Biochemist: The target is an Hpt domain-containing protein from Tepidicaulis: MSEDNADEILARAHAAVAALKEGYRAQLVQDIETLRACLHALEGEQTDAEAPLQELFVTSHNVKGQAGTFGYDLITSISELLCEFLRAKPALSDDVVLIVRAHVDALSLLVDHDVEGNGGELGTEVVEKLKRLQEAA

The starting nanobody, numbered sequentially along its chain, is: QVQLQESGGGLVQAGGSLRLSCAASGSTISLYDMGWYRQAPGKLRELVAAILSSGKTDYADSVKGRFTISRDNAKNTVYLQMNSLKAEDTAVYYCNAILMSRLRLSFYWGQGTQVTVSS

This is the structural model for those sequences.
């Protein structure tokens, strides 16, 4: 195989890996948009929250499973908290909506800014604050 | 709402020093957890240093002993003193503020300031 052919094959492989990584990031962005849409539905004037709460649960579970693969450990931790909160099927209330908003807003900002890792003491404080919000409900 | 503005970035030779400032407006920062993040081209944004509202500080291992975060509540400003700078410290540095009030957790980011370390 000539050096020119080997260079072209390597360049294609690098492009394929970059496309896979960008596809996973795009999926995270799409999932955050889904979380926002569900949150918006909860904030509207409606008495049946079953569908948006179920979609929030499923989507937060998907975010958790994907985020750790790409070094988004803080996003993984926050999405797990949201997922576990929703697994308990809380009755709709103003407090539940505010708790969901806090988690979705945090996830949205971290994804929008490509924040990696667990955030050290700052990330620990964010996770602890979110846990306390859930406990206050 | 708090607005954050970073300053103090620039070009510096390896081994040199810079002091970054994050001036806040629209709210007082005494109840905020504050942090500095950095992002090099093609990389994710990583935590560099944090100062919690309690006064507790934290640093990434790569900057311990070289960088110092501090807060001046009277000037509503957070600082990052960067000493013994290395080429790998080259990045855009972002200030971040986090507040929990009642049932709301809010995040704020500045626009960033470029730090370039030449050898």
């Amino acid at each position: 195989m000539s050096e020119d052919n080997a260079d072209e094959i390597l360049a294609r492989a690098h492009a394929a890996v970059a496309a896979l990584k960008e596809g996973y990031r795009a999926q995270l962005v799409q999932d955050i948009e889904t979380l926002r849409a569900c949150l918006h539905a909860l904030e509207g004037e409606q008495t049946d929250a079953e569908a948006p709460l179920q979609e929030l649960f499923v989507t937060s579970h998907n975010v958790k499973g994907q985020a750790g693969t790409f070094g988004y450990d803080l996003i993984t931790s926050i999405s797990e908290l949201l997922c576990e909160f929703l697994r308990a099927k809380p009755a709709l209330s103003d407090d539940v909506v505010l708790i969901v908003r806090a988690h979705v807003d945090a996830l949205s900002l971290l994804v929008d800014h490509d924040v990696e890792g667990n955030g050290g003491e700052l990330g620990t404080e964010v996770v602890e604050k979110l846990k306390r919000l859930q406990e206050a409900a | 709402q708090v607005q954050l503005q970073e300053s103090g970035g620039g070009l510096v030779q390896a081994g040199g020093s810079l002091r970054l400032s994050c001036a806040a407006s629209g709210s007082t920062i005494s109840l905020y957890d504050m942090g500095w993040y950095r992002q090099a081209p093609g990389k994710l944004r990583e935590l560099v240093a944090a100062i919690l509202s309690s006064g507790k500080t934290d640093y990434a291992d790569s900057v311990k002993g070289r960088f110092t975060i501090s807060r001046d509540n009277a000037k509503n400003t957070v600082y990052l003193q960067m000493n013994s700078l290395k080429a790998e410290d080259t990045a855009v540095y972002y200030c971040n503020a986090i507040l929990m009030s009642r049932l709301r957790l809010s995040f704020y980011w500045g626009q960033g300031t470029q730090v370039t370390v030449s050898s």

Structural biologist: All the structures and binding effects here come from prediction, not laboratory measurement.

Biochemist: Is predicted binding worse or better with F to W at position 107 of the binder?

Structural biologist: Better, and this design becomes the running best. In CDR3, F107 rests against the target's helical A106, L109 and V126. Tryptophan keeps those contacts and reaches L110 too, so its larger ring probably fills this hydrophobic patch more completely.

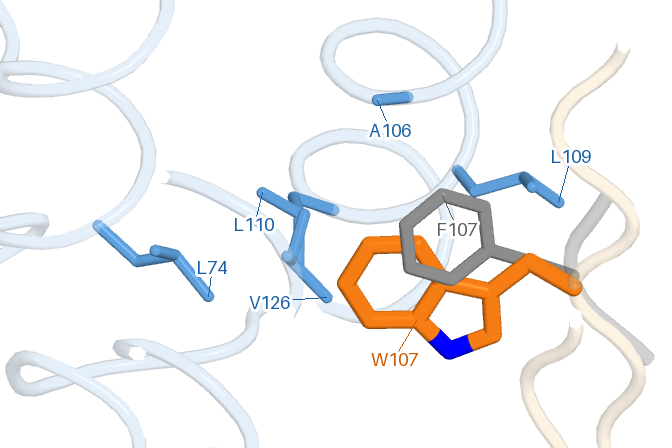
F to W at binder position 107, old side chain gray and new orange, with target L109, L110 and V126 in blue. In every panel, a dashed line is a polar contact in that particular model; the description keeps to bonds found in a majority of the models.

Biochemist: Does modelled affinity rise or fall with G to E at position 35, D to T at 58, N to D at 96 and M to A at 100?

Structural biologist: It falls sharply, and no reliable pose emerges. Binder positions 35 and 96 graze target L122, so both new acids could face a greasy side chain. The design also removes D58, which hydrogen-bonds to the backbone of target E121, and shortens M100, which lies against target K129, L130 and L133. I can't single out a cause.

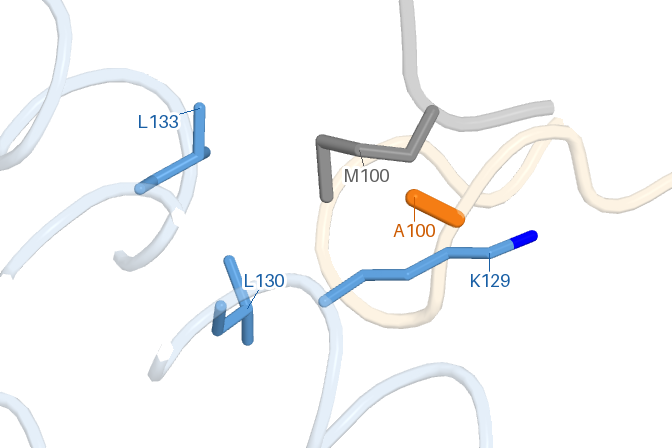
M to A at position 100, laid onto the earlier pose, with target K129, L130 and L133.

Biochemist: Verdict on I to K at position 98?

Structural biologist: Strongly detrimental in the prediction, with no dependable binding mode. I98, in CDR3, sits against target L122 and V126. Lysine would probably bury a charge between those nonpolar side chains, giving up water for little in return.

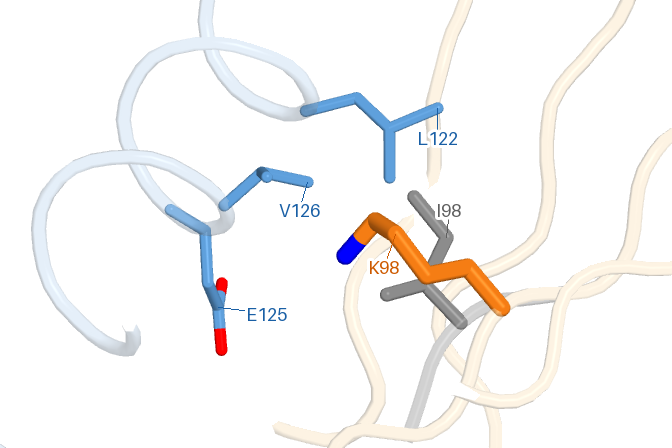
I to K at position 98, with target L122, E125 and V126.

Biochemist: How do D to R at position 58 and N to R at 96 affect recognition?

Structural biologist: Predicted recognition suffers badly, and the binder's placement becomes uncertain. Arginine at 58, in CDR2, might seem to complement target E121, but the aspartate's hydrogen bond is to that residue's backbone. Arginine at 96 brings bulk and charge near target L122. Either replacement could be responsible.

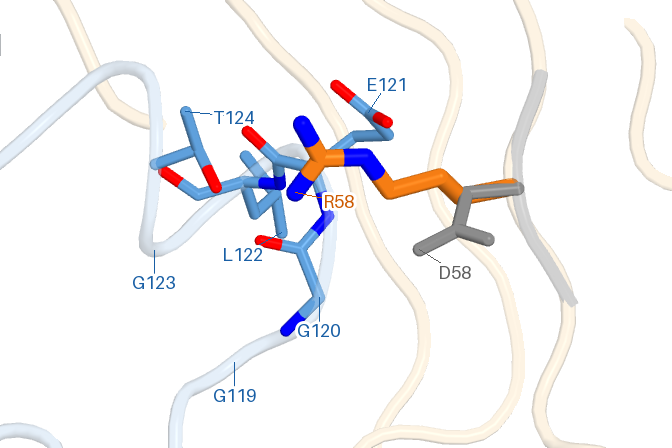
D to R at position 58, laid onto the earlier pose, with target G120, E121 and L122.

Biochemist: Is binding worse or better with I to E at position 98?

Structural biologist: Much worse, as computed, with no trustworthy pose. Both charge signs now fare poorly here, which suggests that target L122 and V126 need a nonpolar partner.

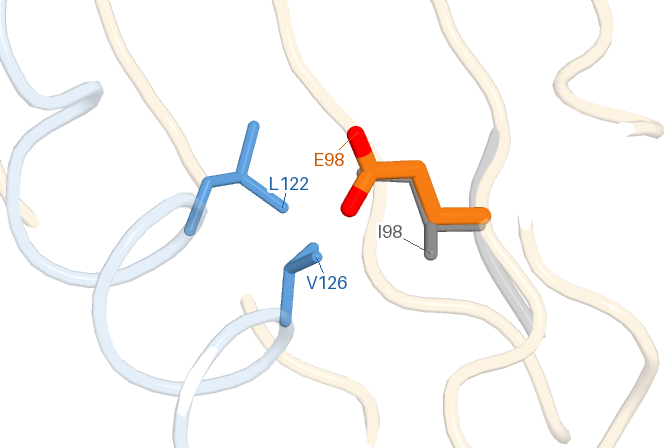
I to E at position 98, laid onto the earlier pose, with target L122 and V126.

Biochemist: Is affinity gained or lost with D to Y at position 33, L to V at 52, I to F at 98 and L to I at 103?

Structural biologist: A great deal is predicted to be lost, and the complex has no convincing arrangement. Tyrosine cannot keep the salt bridge from D33, in CDR1, to target K129. The other replacements stay hydrophobic but change shape: position 52 beside target E121 and L122, 98 beside L122 and V126, and 103 beside L98 and L133. Lost charge pairing or poor fit could each contribute.

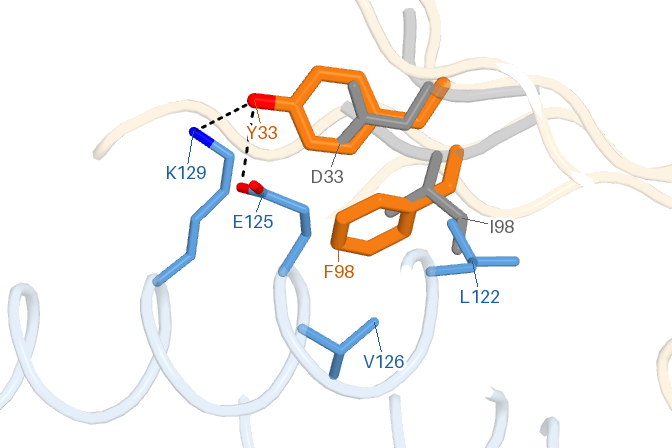
D to Y at position 33 and I to F at 98, with target L122, V126 and K129.

Biochemist: Verdict on A to Y at position 50?

Structural biologist: Highly detrimental in the model, leaving the pose unresolved. A50, in CDR2, touches target L122 with just a methyl group. There is probably no room for an aromatic ring.

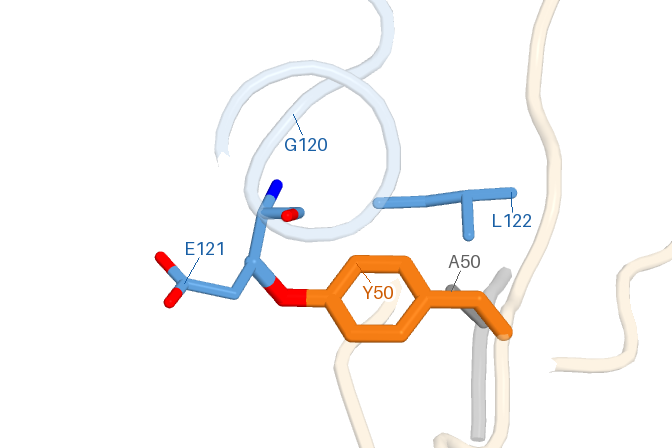
A to Y at position 50, with target G120, E121 and L122.

Biochemist: What happens to recognition with L to W at position 103 and W to L at 107?

Structural biologist: It is predicted to suffer severely, without a credible pose. Leucine at 107 would cover less of target A106, L109, L110 and V126, while tryptophan at 103 may crowd target L98 and L133. Their effects can't be separated.

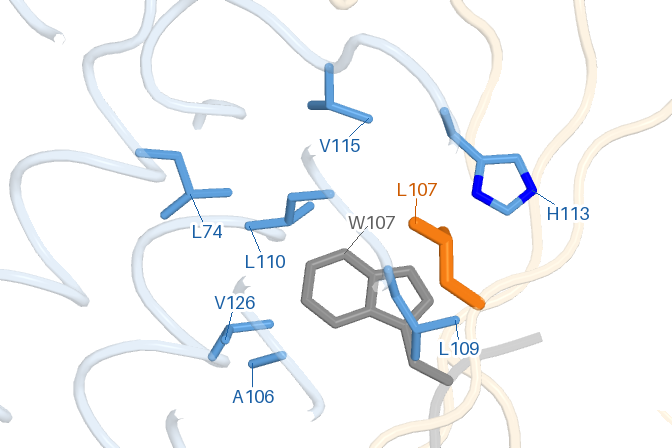
W to L at position 107, with target A106, L109, L110 and V126.

Biochemist: Is binding worse or better with D to S at position 58, N to S at 96, M to L at 100 and S to E at 101?

Structural biologist: Better in the prediction, so all four join the running best. S58 still touches target E121 but lacks the backbone hydrogen bond, which thus appears dispensable. S96 only brushes target L122, as asparagine does. L100 keeps target K129 and L133 but leaves L130, and binder position 101 has no lasting contact either way.

Meanwhile, the binder's framework Y37 gains a hydrogen bond to the backbone of target G119, and its L47 shifts from G119 to G120 and E121. Removing an acid beside E121 may help that loop settle, but no replacement can be credited individually.

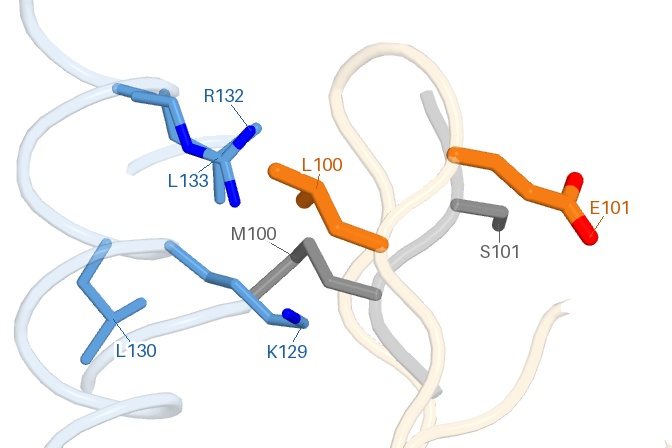
M to L at position 100 and S to E at 101, with target K129, R132 and L133.

Biochemist: Does affinity rise or fall with G to I at position 35 and S to W at 96?

Structural biologist: Computed affinity falls steeply, and no pose can be trusted. Both small residues only skim target L122, which might suggest space to fill. These bulky replacements more likely obstruct that leucine or disturb the nanobody's own packing.

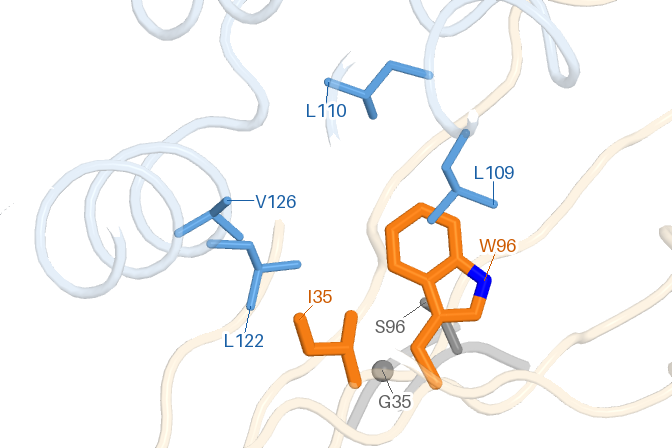
G to I at position 35 and S to W at 96, with target L122 and V126.

Biochemist: Verdict on S to Y at position 58 and L to Y at 103?

Structural biologist: Strongly detrimental by prediction, though the binder still docks. Y58 keeps contact with target E121, and Y103 adds target I99 to the leucine's D95, L98 and L133. Elsewhere, binder K56 loses its salt bridge to target E121, and binder Q39 its hydrogen bond to target D114. The rings may gain local contact at the expense of the overall fit.

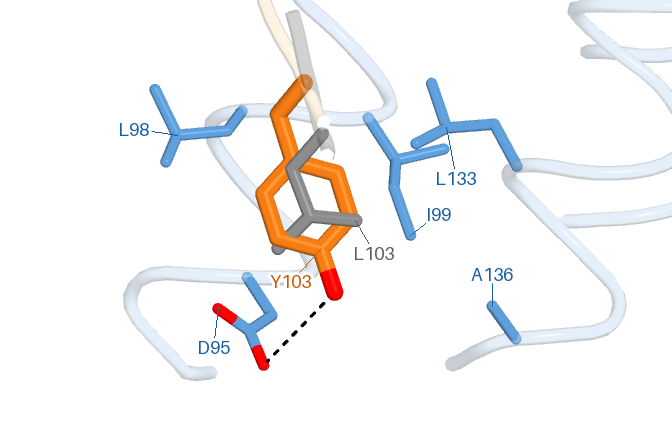
L to Y at position 103, with target D95, L98, I99 and L133.

Biochemist: How does recognition respond to G to D at position 35 and L to H at 52?

Structural biologist: Modelled recognition suffers greatly, with no well-defined complex. Aspartate puts a charge near target L122, while histidine replaces a leucine that lies along target E121 and E125. Every replacement so far at 35 accompanies a large predicted loss, but none comes alone.

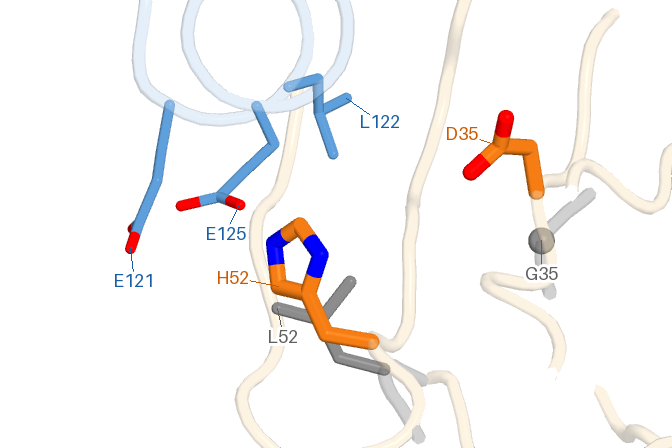
G to D at position 35 and L to H at 52, with target E121, L122 and E125.

Biochemist: Is binding worse or better with S to R at position 58 and L to K at 105?

Structural biologist: Predicted to be far worse, and the pose is unreliable. L105, in CDR3, leans on target K129 and L130, so lysine would meet a like charge and a hydrophobic surface. Arginine beside target E121 may contribute too.

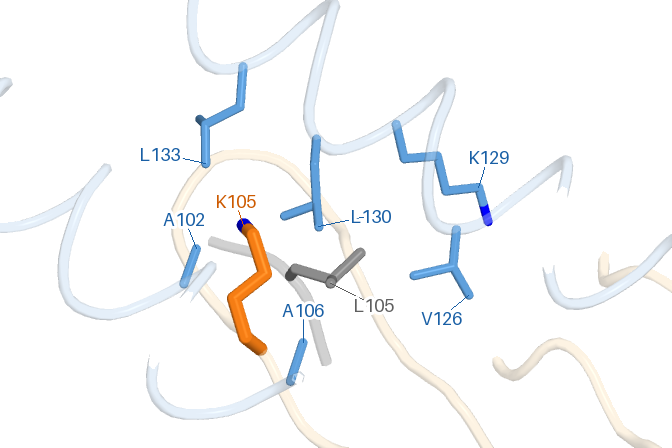
L to K at position 105, with target A106, K129 and L130.

Biochemist: Is affinity gained or lost with only L to R at position 105?

Structural biologist: Lost, by a wide predicted margin, and again the placement is uncertain. This isolates position 105, and suggests that a positive charge is a poor substitute for leucine against target K129 and L130.

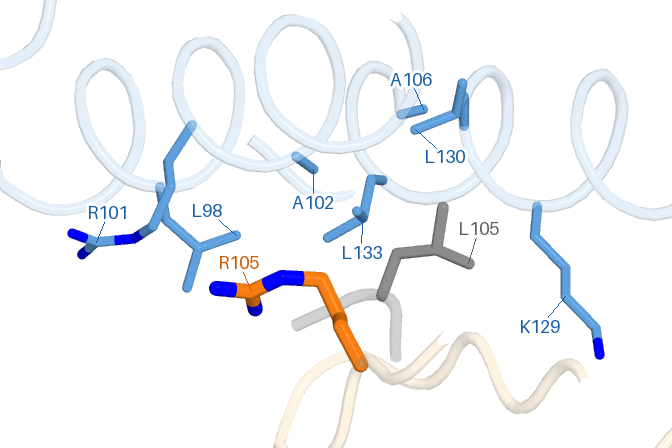
L to R at position 105, with target A106, K129 and L130.

Biochemist: Verdict on S to D at position 58, E to R at 101, L to F at 103 and W to F at 107?

Structural biologist: Very detrimental, as modelled, although a pose remains. D58 recovers its hydrogen bond to target E121, while binder Y37 loses its bond to target G119. Binder R101 makes no lasting contact, and F103 trades target D95 for A136. F107 keeps target L109 and L110 but loses A106 and V126. That fits the earlier preference for tryptophan, though the other replacements may share the blame.

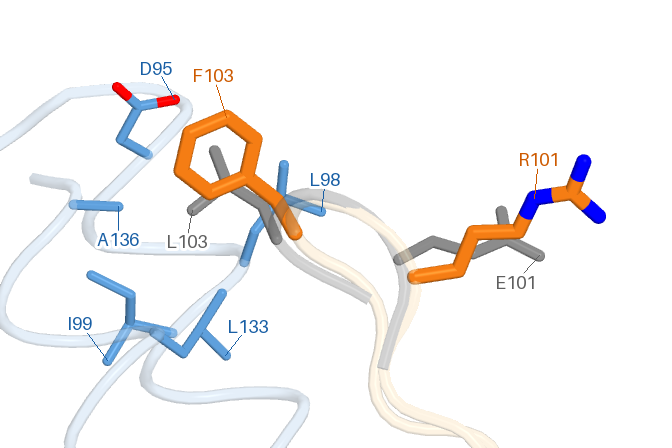
L to F at position 103 and E to R at 101, with target L98, L133 and A136.

Biochemist: What does A to V at position 50 do to recognition?

Structural biologist: Predicted recognition suffers heavily. Valine keeps target L122 and adds E121, but binder L47 loses E121 and binder Y37 loses its hydrogen bond to target G119. Even this modest enlargement seems to disturb the fit against the target's loop, consistent with the tyrosine result.

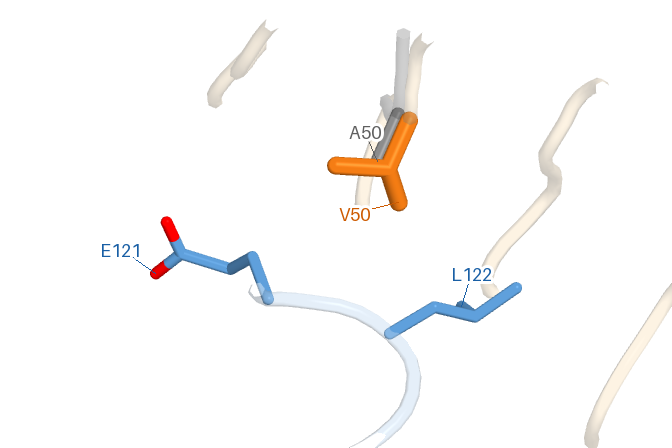
A to V at position 50, with target E121 and L122.

Biochemist: Is binding worse or better with Y to F at position 32 and R to G at 102?

Structural biologist: Better in the model, and both are carried forward. Position 32, in CDR1, has no persistent target contact before or after, and position 102, in CDR3, only grazes target L133 either way. Binder L52 loses contact with target E121. The contacts don't explain this gain.

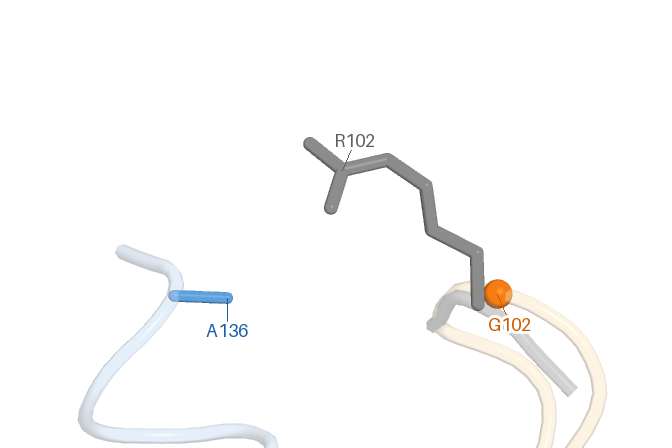
R to G at position 102, with target A136.

Biochemist: Which design is best overall?

Structural biologist: That last one, predicted to bind far better than the start, with a confidently modelled interface. It carries F32, S58, S96, L100, E101, G102 and W107: QVQLQESGGGLVQAGGSLRLSCAASGSTISLFDMGWYRQAPGKLRELVAAILSSGKTSYADSVKGRFTISRDNAKNTVYLQMNSLKAEDTAVYYCSAILLEGLRLSWYWGQGTQVTVSS

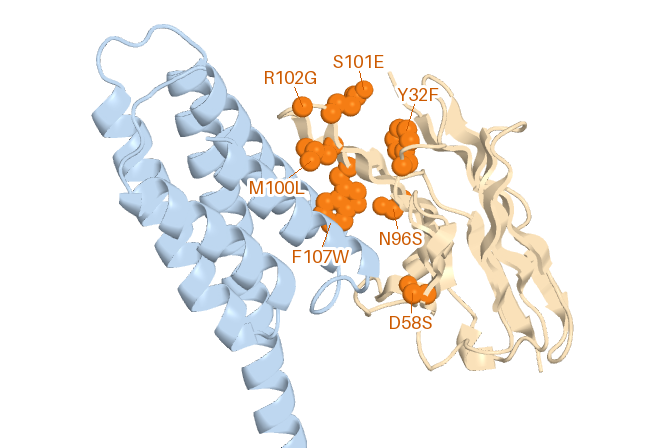
The final complex, target pale blue and binder pale orange, with side chains that differ from the start as orange spheres.

Biochemist: What does this target want from a binder?

Structural biologist: The predictions favor a hydrophobic CDR3 against its helices: tryptophan at 107 over target A106, L109, L110 and V126, isoleucine at 98 against L122 and V126, and leucines at 100, 103 and 105 along the helix bearing K129, L130 and L133. Near target L122, they favor alanine at 50 and, less certainly, small residues at 35 and 96.

Polar contacts complete the modelled interface. Binder D33 pairs with target K129, while framework Y37, Q39 and R45 hydrogen-bond to target G119, D114 and the H113 to E116 stretch, respectively, though those framework positions are never varied.

The predictions argue against either charge at 98, positive charge at 105 and extra bulk at 50. Aromatics at 103 and large residues at 58 also look unfavorable, but only appear alongside other replacements. An added contact is no guarantee of better predicted binding, especially when hydrogen bonds to the target's loop are lost.